Mutating a nanobody against a response regulator receiver domain

The target was a response regulator receiver domain-containing protein from Thiotrichales.

Target sequence: MEQALIILLVEDETTYAQLLELFLLDYGHQIHKAHNLADAQQLLENKFDLLITDMNLPDGDGNQLVQLAREKWPDLAVIFMTGYMNNVKISNKIDQENKTFFFKKPFSLKQLLEGISLITQQPHCE

Starting nanobody, numbered sequentially along the chain: DVQLQASGGGSVQAGGSLRLSCVASQNISNSNVMGWYRQVPGSQRERVALIAKDVTYYAGSVEGRFTISRDNAKNSIYLQMNNLKPEDSAVYYCRAYIGRDYWGQGTQVTVSS

A model of the two together, with the target as the first chain:
Amino acid sequence: MEQALIILLVEDETTYAQLLELFLLDYGHQIHKAHNLADAQQLLENKFDLLITDMNLPDGDGNQLVQLAREKWPDLAVIFMTGYMNNVKISNKIDQENKTFFFKKPFSLKQLLEGISLITQQPHCE
Amino acid sequence: DVQLQASGGGSVQAGGSLRLSCVASQNISNSNVMGWYRQVPGSQRERVALIAKDVTYYAGSVEGRFTISRDNAKNSIYLQMNNLKPEDSAVYYCRAYIGRDYWGQGTQVTVSS
Repeated sequence: MEQALIILLVEDETTYAQLLELFLLDYGHQIHKAHNLADAQQLLENKFDLLITDMNLPDGDGNQLVQLAREKWPDLAVIFMTGYMNNVKISNKIDQENKTFFFKKPFSLKQLLEGISLITQQPHCE
Repeated sequence: DVQLQASGGGSVQAGGSLRLSCVASQNISNSNVMGWYRQVPGSQRERVALIAKDVTYYAGSVEGRFTISRDNAKNSIYLQMNNLKPEDSAVYYCRAYIGRDYWGQGTQVTVSS
């Protein structure tokens, strides 16, 4: 019923960002893109249901972005994308207090959908 | 504006193969997201495959049987469809995201048992 999310996607590689955007748009989500931390911070003047961010950004760390965003919106759901985290289990990084998921790149788009369902289902159980 | 022309459809017996082609009217690059979708009358259009740079996605129903590829020199993407099944019968559309979303006209694939 309420499957449409407003998502901020922060990914410095523009082609990969476009792929993720198109994939998620097909499921009815609204996607706003940023390619660095500074632009993402500016977009976070608005509220989002989900932040999907690269861990490494050209101008900073994705953790810094999330910490800043959660000062404003403590319950913001977050998915990190990282290049070096071993054995990413979609469910083992969900913490109710942190509402955070980690994916190791490369990951399948199917895995991304599963992670979105898990992380947003808990925070937004109406 | 980008024009996309899909071709290569046709009729084939189950177990057969077809190769679809989609030619874009403007230069495409690895930075462009492209893909194939299909639709059976009365159903929603479903995503079959996507490609961007070296990243590909396949619907579960076609994984292992279909392969998407790209030839930027020819402004083209392809869908190699192997081991075709009657449920693969549909109109296949190519899609490109080049600053905007563009769709081809479609090409009919009919797989008989």

All structures and binding outcomes described here were computed, and none was measured.

In the first trial, the nanobody carrying S31T and Y97D was predicted to bind far less strongly, so the starting design remained the current lead. The binder's Ser31, in CDR1, had only grazed the target's Thr15 and Gln18. Its Tyr97, in CDR3, had packed against the target's helical residues Gln18, Glu21 and Leu22 and hydrogen bonded to Glu21. The variant had no reliable pose. Aspartate may have been repelled by Glu21, although the two mutations could not be judged separately.

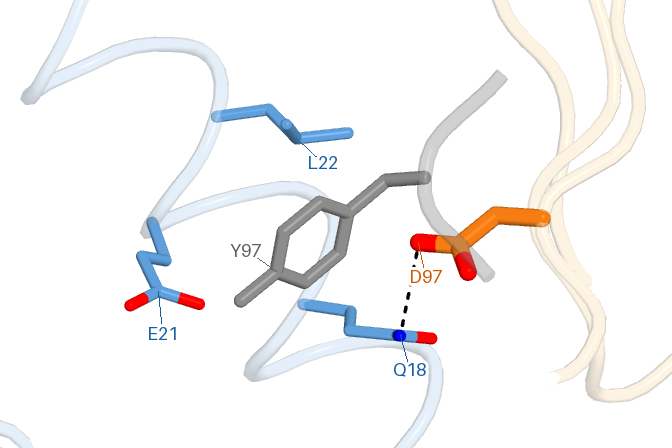
Y97D beside the target's Gln18, Glu21 and Leu22, with the old side chain gray, the new one orange and target residues blue. These views use one predicted model apiece and draw its polar contacts as dashes; the text follows the consensus of the predictions, so the two can differ.

Y97W alone seemed to hurt predicted binding severely and was dropped. Tryptophan is aromatic like tyrosine, but bulkier, and its hydrogen bond donor sits elsewhere. No dependable placement emerged, which suggested that an aromatic ring was not enough for the site by the target's Glu21 and Leu22.

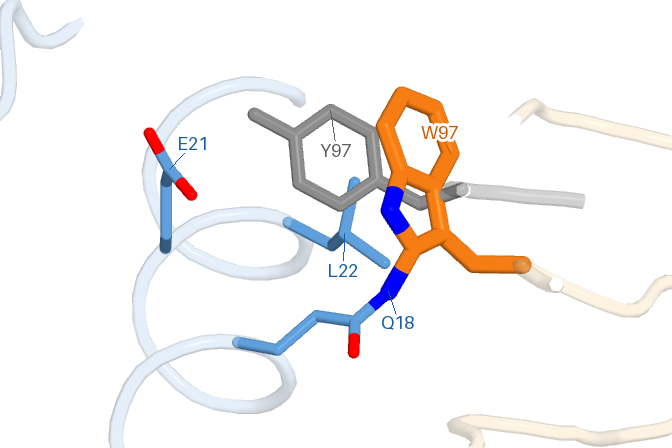
Y97W with the target's Gln18, Glu21 and Leu22.

A variant built from the current lead with A52G and Y97F was predicted to be much the weaker binder, with an uncertain pose. A52G removed the CDR2 methyl group that had rested on the target's Leu19, while Y97F removed the hydroxyl suited to bonding with the target's Glu21. Either small deletion might have been costly, and neither was kept.

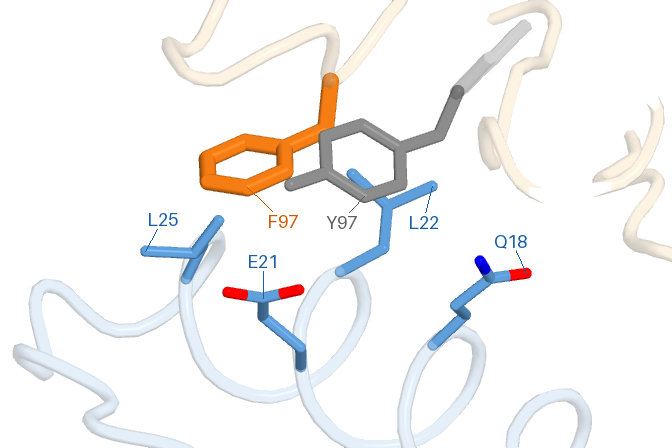
Y97F among the target's Gln18, Glu21, Leu22 and Leu25.

When N32E and Y97Q were introduced, the prediction was far looser binding, and the lead stood. The binder's Asn32, in CDR1, had made only glancing contact with the target's Gln18. Glutamate added negative charge near an already acidic surface, and glutamine at position 97 could donate hydrogen bonds but had no ring for packing. Both were plausible liabilities, though no trustworthy pose was available to distinguish them.

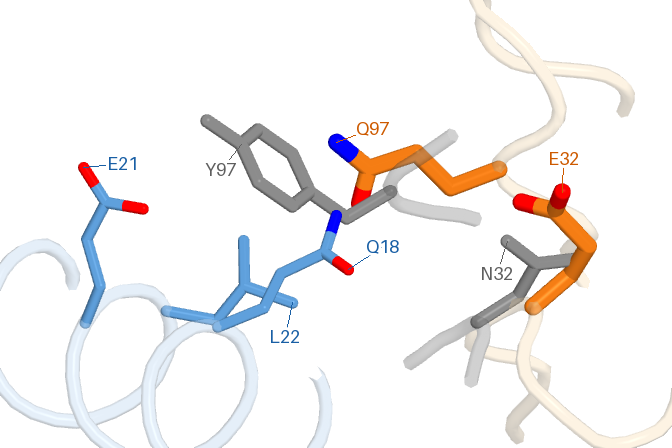
Y97Q and N32E near the target's Gln18, Glu21 and Leu22.

Following L50F and Y97F, the nanobody was expected to bind much more weakly, and both were discarded. The binder's Leu50, in CDR2, had packed on the target's Leu19, where a rigid phenyl ring might have been hard to accommodate. Position 97 also lost its hydroxyl again. The variant could not be placed with confidence, and the cause stayed unresolved.

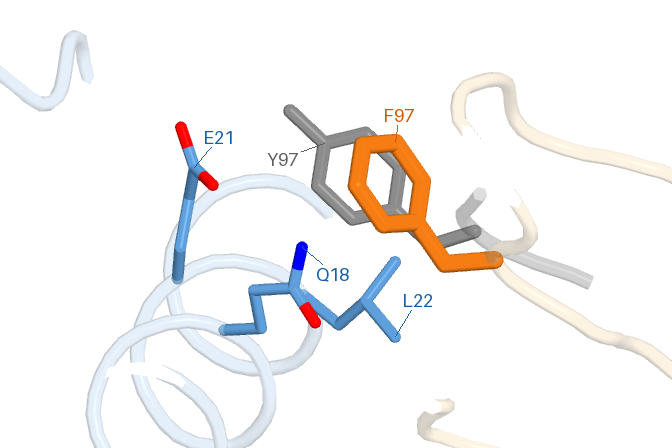
Y97F facing the target's Gln18, Glu21 and Leu22.

The binder with K53Y and R95S underperformed the current lead by a wide margin in the prediction and was set aside. Its Lys53, in CDR2, had formed a salt bridge with the target's loop residue Glu13 and packed on Thr15. Its Arg95, in CDR3, had paired with the target's Asp26 and lain against Leu22. Neutral replacements cannot form salt bridges, which may explain why no clear pose was found.

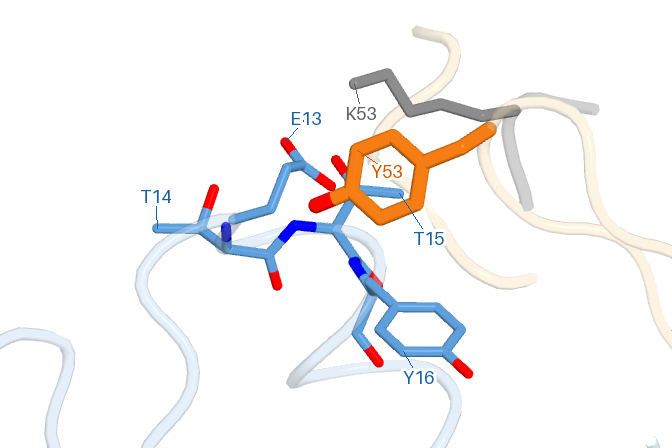
K53Y laid onto the earlier design's pose, with the target's Glu13, Thr14, Thr15 and Tyr16.

With K53R and Y57N, the nanobody was predicted to bind far less strongly, leaving the lead unchanged. Arginine preserved the charge that had met the target's Glu13, though in a different shape. Asparagine removed the CDR2 ring that had packed on the target's Phe23 and Leu109. A small amide seemed a poor partner for those hydrophobic residues, but the pose was doubtful and neither mutation was tested alone.

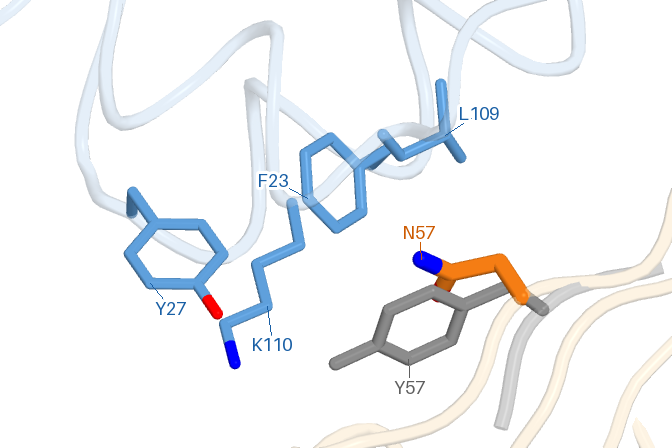
Y57N near the target's Phe23, Tyr27, Leu109 and Lys110.

Y97L appeared to hurt predicted binding and was not retained. Leucine offered a hydrophobic surface for the target's Leu22 but nothing to bond with Glu21, and the pose was again uncertain. The loss was smaller than with tryptophan. Together, these single mutations suggested that tyrosine's combination of ring shape and hydroxyl suited the site.

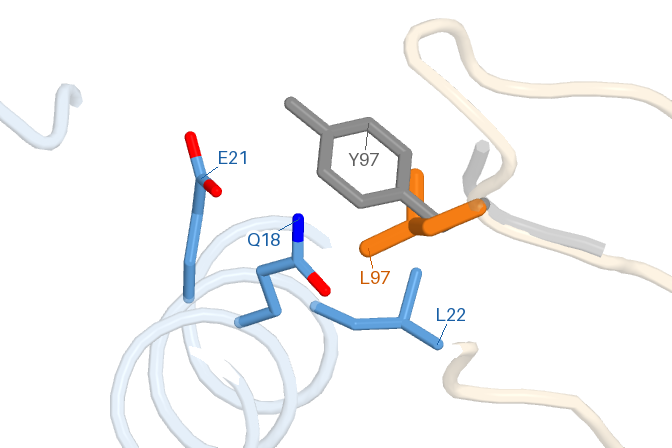
Y97L beside the target's Gln18, Glu21 and Leu22.

The S31E variant, built from the current lead, was computed to be the weaker binder and was rejected. The original serine had hardly met the target's Thr15 and Gln18, so lost contacts did not explain the result. Repulsion from the target's nearby Glu13 was a possibility, although the variant gave no reliable pose to support it.

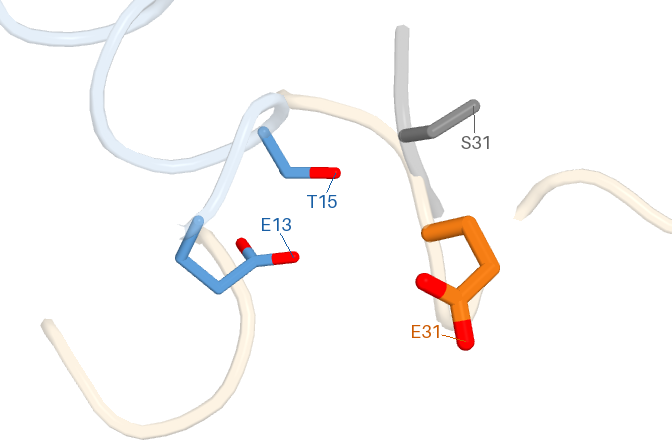
S31E with the target's Glu13 and Thr15.

Introducing N32I, L50M and R95I gave much looser predicted binding, with no settled pose, and none was carried forward. The binder exchanged a polar residue near the target's Gln18 for a hydrophobic one and put a more flexible side chain where leucine had met Leu19. It also gave up Arg95's salt bridge to the target's Asp26. That was the most obvious chemical loss, but its share was unknown.

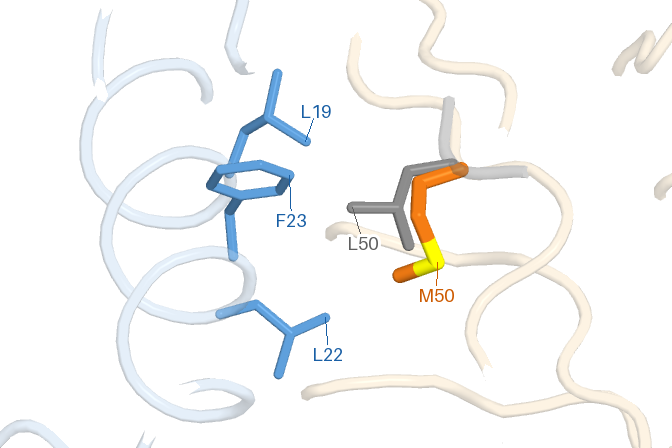
L50M superimposed on the earlier design's pose, near the target's Leu19, Leu22 and Phe23.

After V55T, R95Y and Y97W, the nanobody was predicted to bind more weakly, and the lead held. The binder's Val55, in CDR2, had packed on the target's Tyr16 and Leu19, and threonine made that position more polar. The CDR3 mutations replaced the partners of the target's Asp26 and Glu21. With no dependable pose, the contacts could not explain why this combination lost less than Y97W alone.

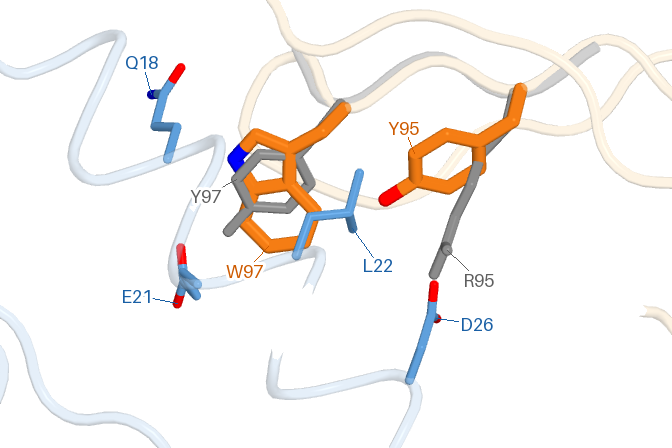
Y97W and R95Y laid onto the earlier design's pose, with the target's Gln18, Glu21, Leu22 and Asp26.

The binder with only R95L fell short of the current lead in predicted binding and was dropped. Leucine might still have packed on the target's Leu22, but it could not pair with Asp26, and no convincing placement emerged. This isolated mutation showed that the predictions preferred arginine, probably because it supplied both charge and packing.

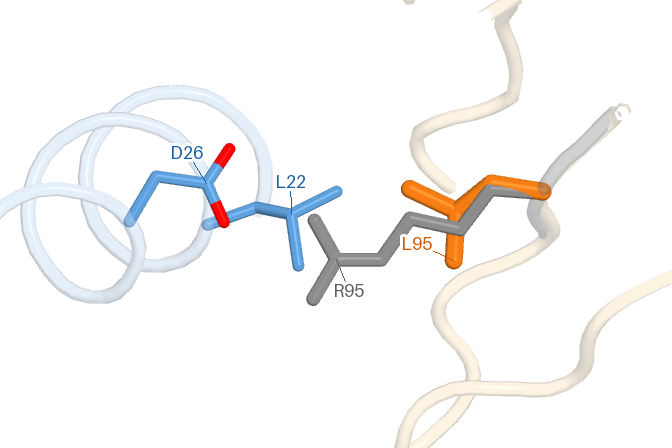
R95L placed on the earlier design's pose beside the target's Leu22 and Asp26.

Mutated by Y57L and R95K, the nanobody was expected to bind less strongly, so neither change was adopted. Leucine kept hydrophobic character where tyrosine had met the target's Phe23 and Leu109, and lysine kept the charge that had faced Asp26. The pose was nevertheless unreliable. Ring shape at position 57, or arginine's reach and geometry at position 95, may have mattered.

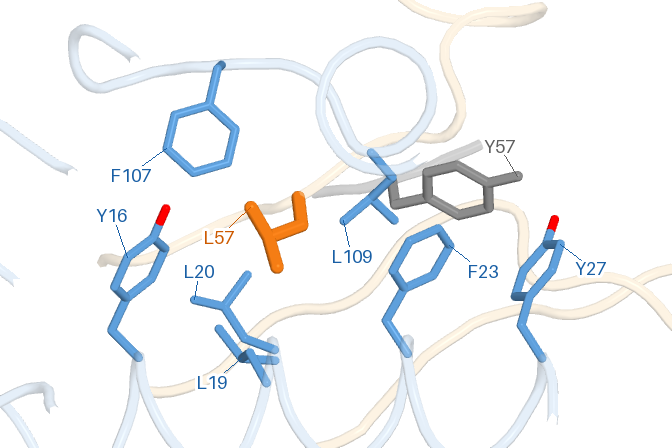
Y57L among the target's Tyr16, Leu19, Leu20, Phe23, Tyr27, Phe107 and Leu109.

S31L with N32S seemed to help predicted binding, and this variant became the current lead. Whereas the binder's Asn32 had merely brushed the target's Gln18, Ser32 hydrogen bonded to it and packed against both Gln18 and Thr15. The shorter side chain may have let CDR1 settle closer to the helix. The binder's Leu31 made no consistent contact, so the contacts pointed toward serine, though the trial did not isolate it.

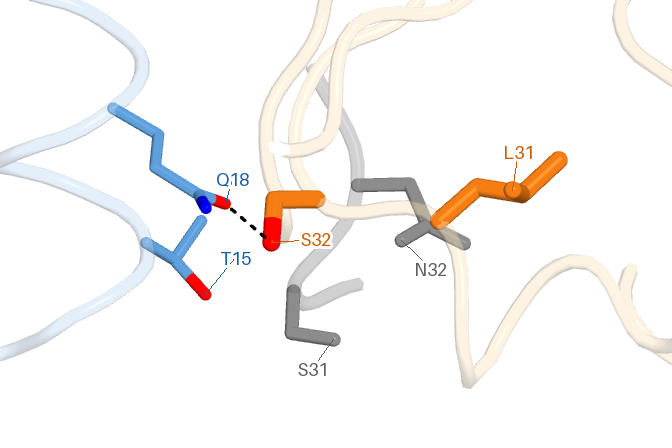
N32S and S31L with the target's Thr15 and Gln18.

The variant adding Y57H and D101Y to the current lead was predicted to be by far the weaker binder and was discarded. Histidine offered a smaller, more polar ring where tyrosine had packed on the target's Phe23 and Leu109. The binder's Asp101, in CDR3, had scarcely reached the target's Leu22, and tyrosine added considerable bulk there. Without a credible pose, the loss could not be assigned to either mutation.

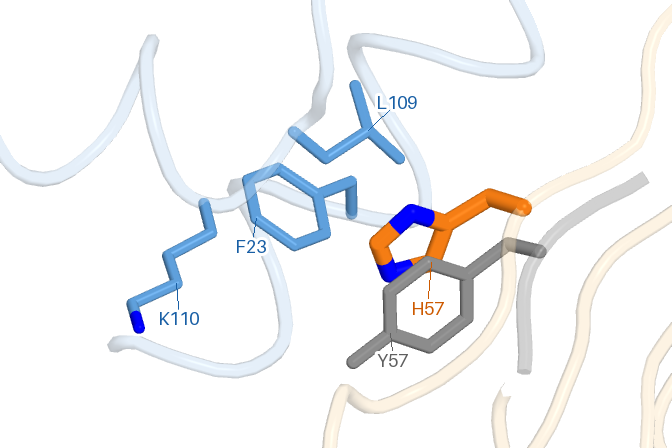
Y57H near the target's Phe23, Leu109 and Lys110.

Introducing K53Q and D101Y led to far looser predicted binding and an uncertain pose, and the lead stayed. Glutamine lacked the charge with which the binder's Lys53 had engaged the target's Glu13. D101Y had now appeared in two large losses, perhaps because it disturbed the shape of CDR3, but each time another mutation accompanied it.

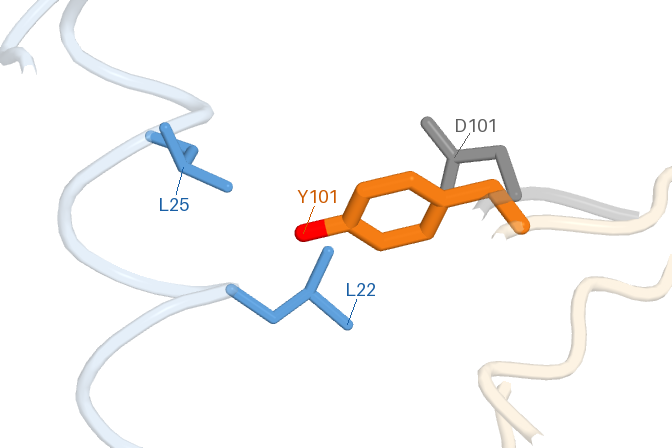
D101Y overlaid on the earlier design's pose, with the target's Leu22 and Leu25.

Following S32N, K53R and Y57N, predicted binding was much weaker, and all three were rejected. The reversion removed the serine that had bonded to the target's Gln18 and packed on Thr15. The other mutations again altered the partner of the target's Glu13 and removed the ring from Phe23 and Leu109. As when that pair was tried before, no firm pose resulted.

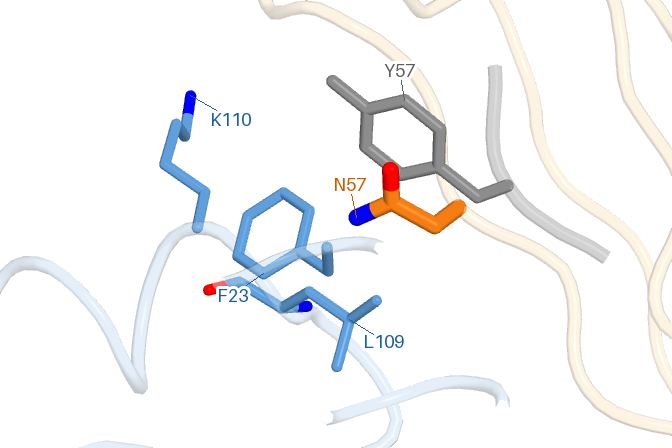
Y57N beside the target's Phe23, Leu109 and Lys110.

The binder with V55W was predicted to outbind the current lead and took its place. In that lead, the binder's Val55 had packed only on the target's Leu19. Tryptophan kept this contact and also reached Glu13, Thr15 and Tyr16. Since the mutation stood alone, the gain belonged to it, probably because the broad indole ring covered surface that valine had left exposed.

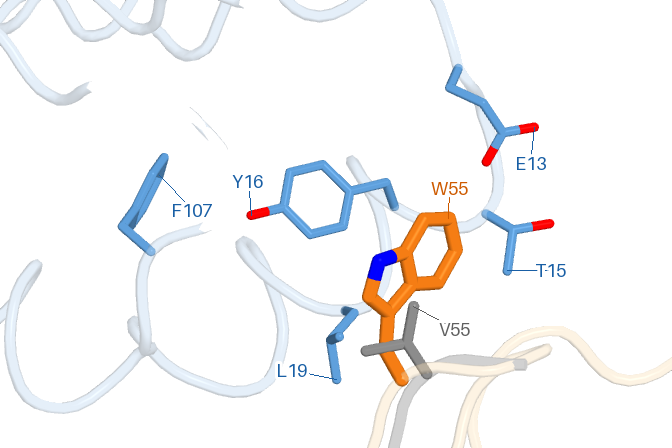
V55W among the target's Glu13, Thr15, Tyr16, Leu19 and Phe107.

With L31I, Y57H and I98N, the nanobody was predicted to bind more strongly, and it became the current lead. The binder's Ile31, like leucine, made no lasting contact, while His57 preserved the packing on the target's Phe23 and Leu109. In CDR3, Ile98 had only skimmed the target's Gln18, whereas Asn98 formed a backbone hydrogen bond to it. The binder's Ser32 also recovered packing on the target's Thr15, absent in the preceding lead. No single mutation could be credited, but histidine at position 57 was evidently tolerable in this setting.

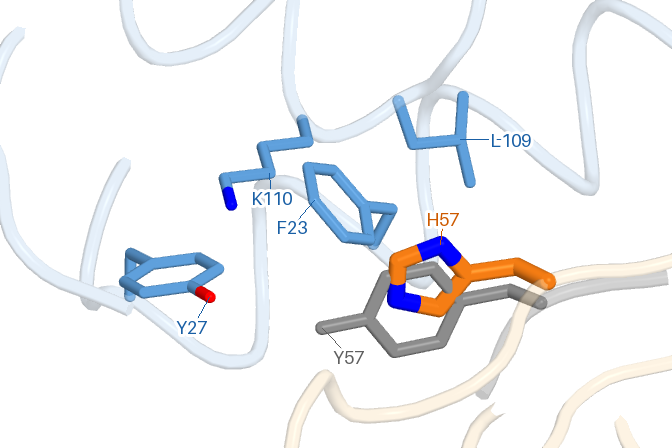
Y57H with the target's Phe23, Tyr27, Leu109 and Lys110.

That design was the best overall, differing from the start by S31I, N32S, V55W, Y57H and I98N. It was predicted to bind far better than the starting nanobody, with moderate confidence in the modelled interface.

Final sequence: DVQLQASGGGSVQAGGSLRLSCVASQNISNISVMGWYRQVPGSQRERVALIAKDWTHYAGSVEGRFTISRDNAKNSIYLQMNNLKPEDSAVYYCRAYNGRDYWGQGTQVTVSS

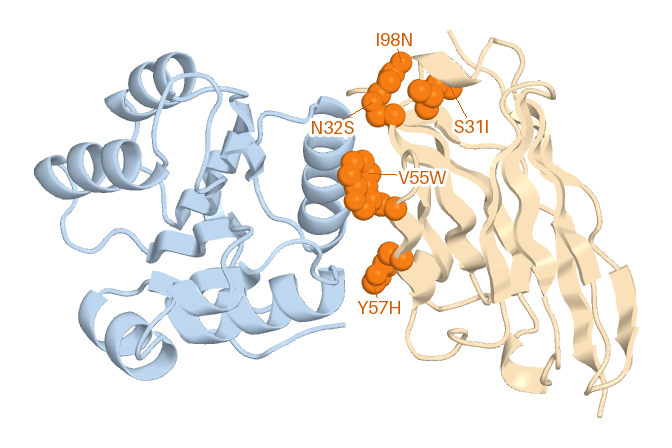
The whole final complex, with the target pale blue, the binder pale orange and side chains differing from the start as orange spheres.

Overall, the predictions favored covering the target's hydrophobic helical face while pairing with the polar residues around it. The binder's Val33, Leu50 and Ala52 packed on the target's Leu19, and a large aromatic at binder position 55 extended that coverage to Thr15 and Tyr16. A ring at binder position 57, tyrosine or histidine, suited the target's Phe23 and Leu109. The binder's Tyr97 bonded to the target's Glu21 and packed on Leu22 and Leu25, and no variant replacing it improved.

Among the polar contacts, the predictions favored keeping the binder's Lys53 opposite the target's Glu13 and its Arg95 opposite Asp26. The framework residues Tyr37 and Arg47 also engaged the target's Asp26, although neither was varied. The target's Gln18 was served by a small polar serine at binder position 32 and a backbone hydrogen bond from position 98. The changes to avoid were replacing Tyr97 or Arg95 and adding an acidic residue at position 31. On evidence from combined mutations only, the predictions also disfavored replacing Lys53, losing the ring at position 57, altering Leu50 or Ala52, and placing tyrosine at position 101.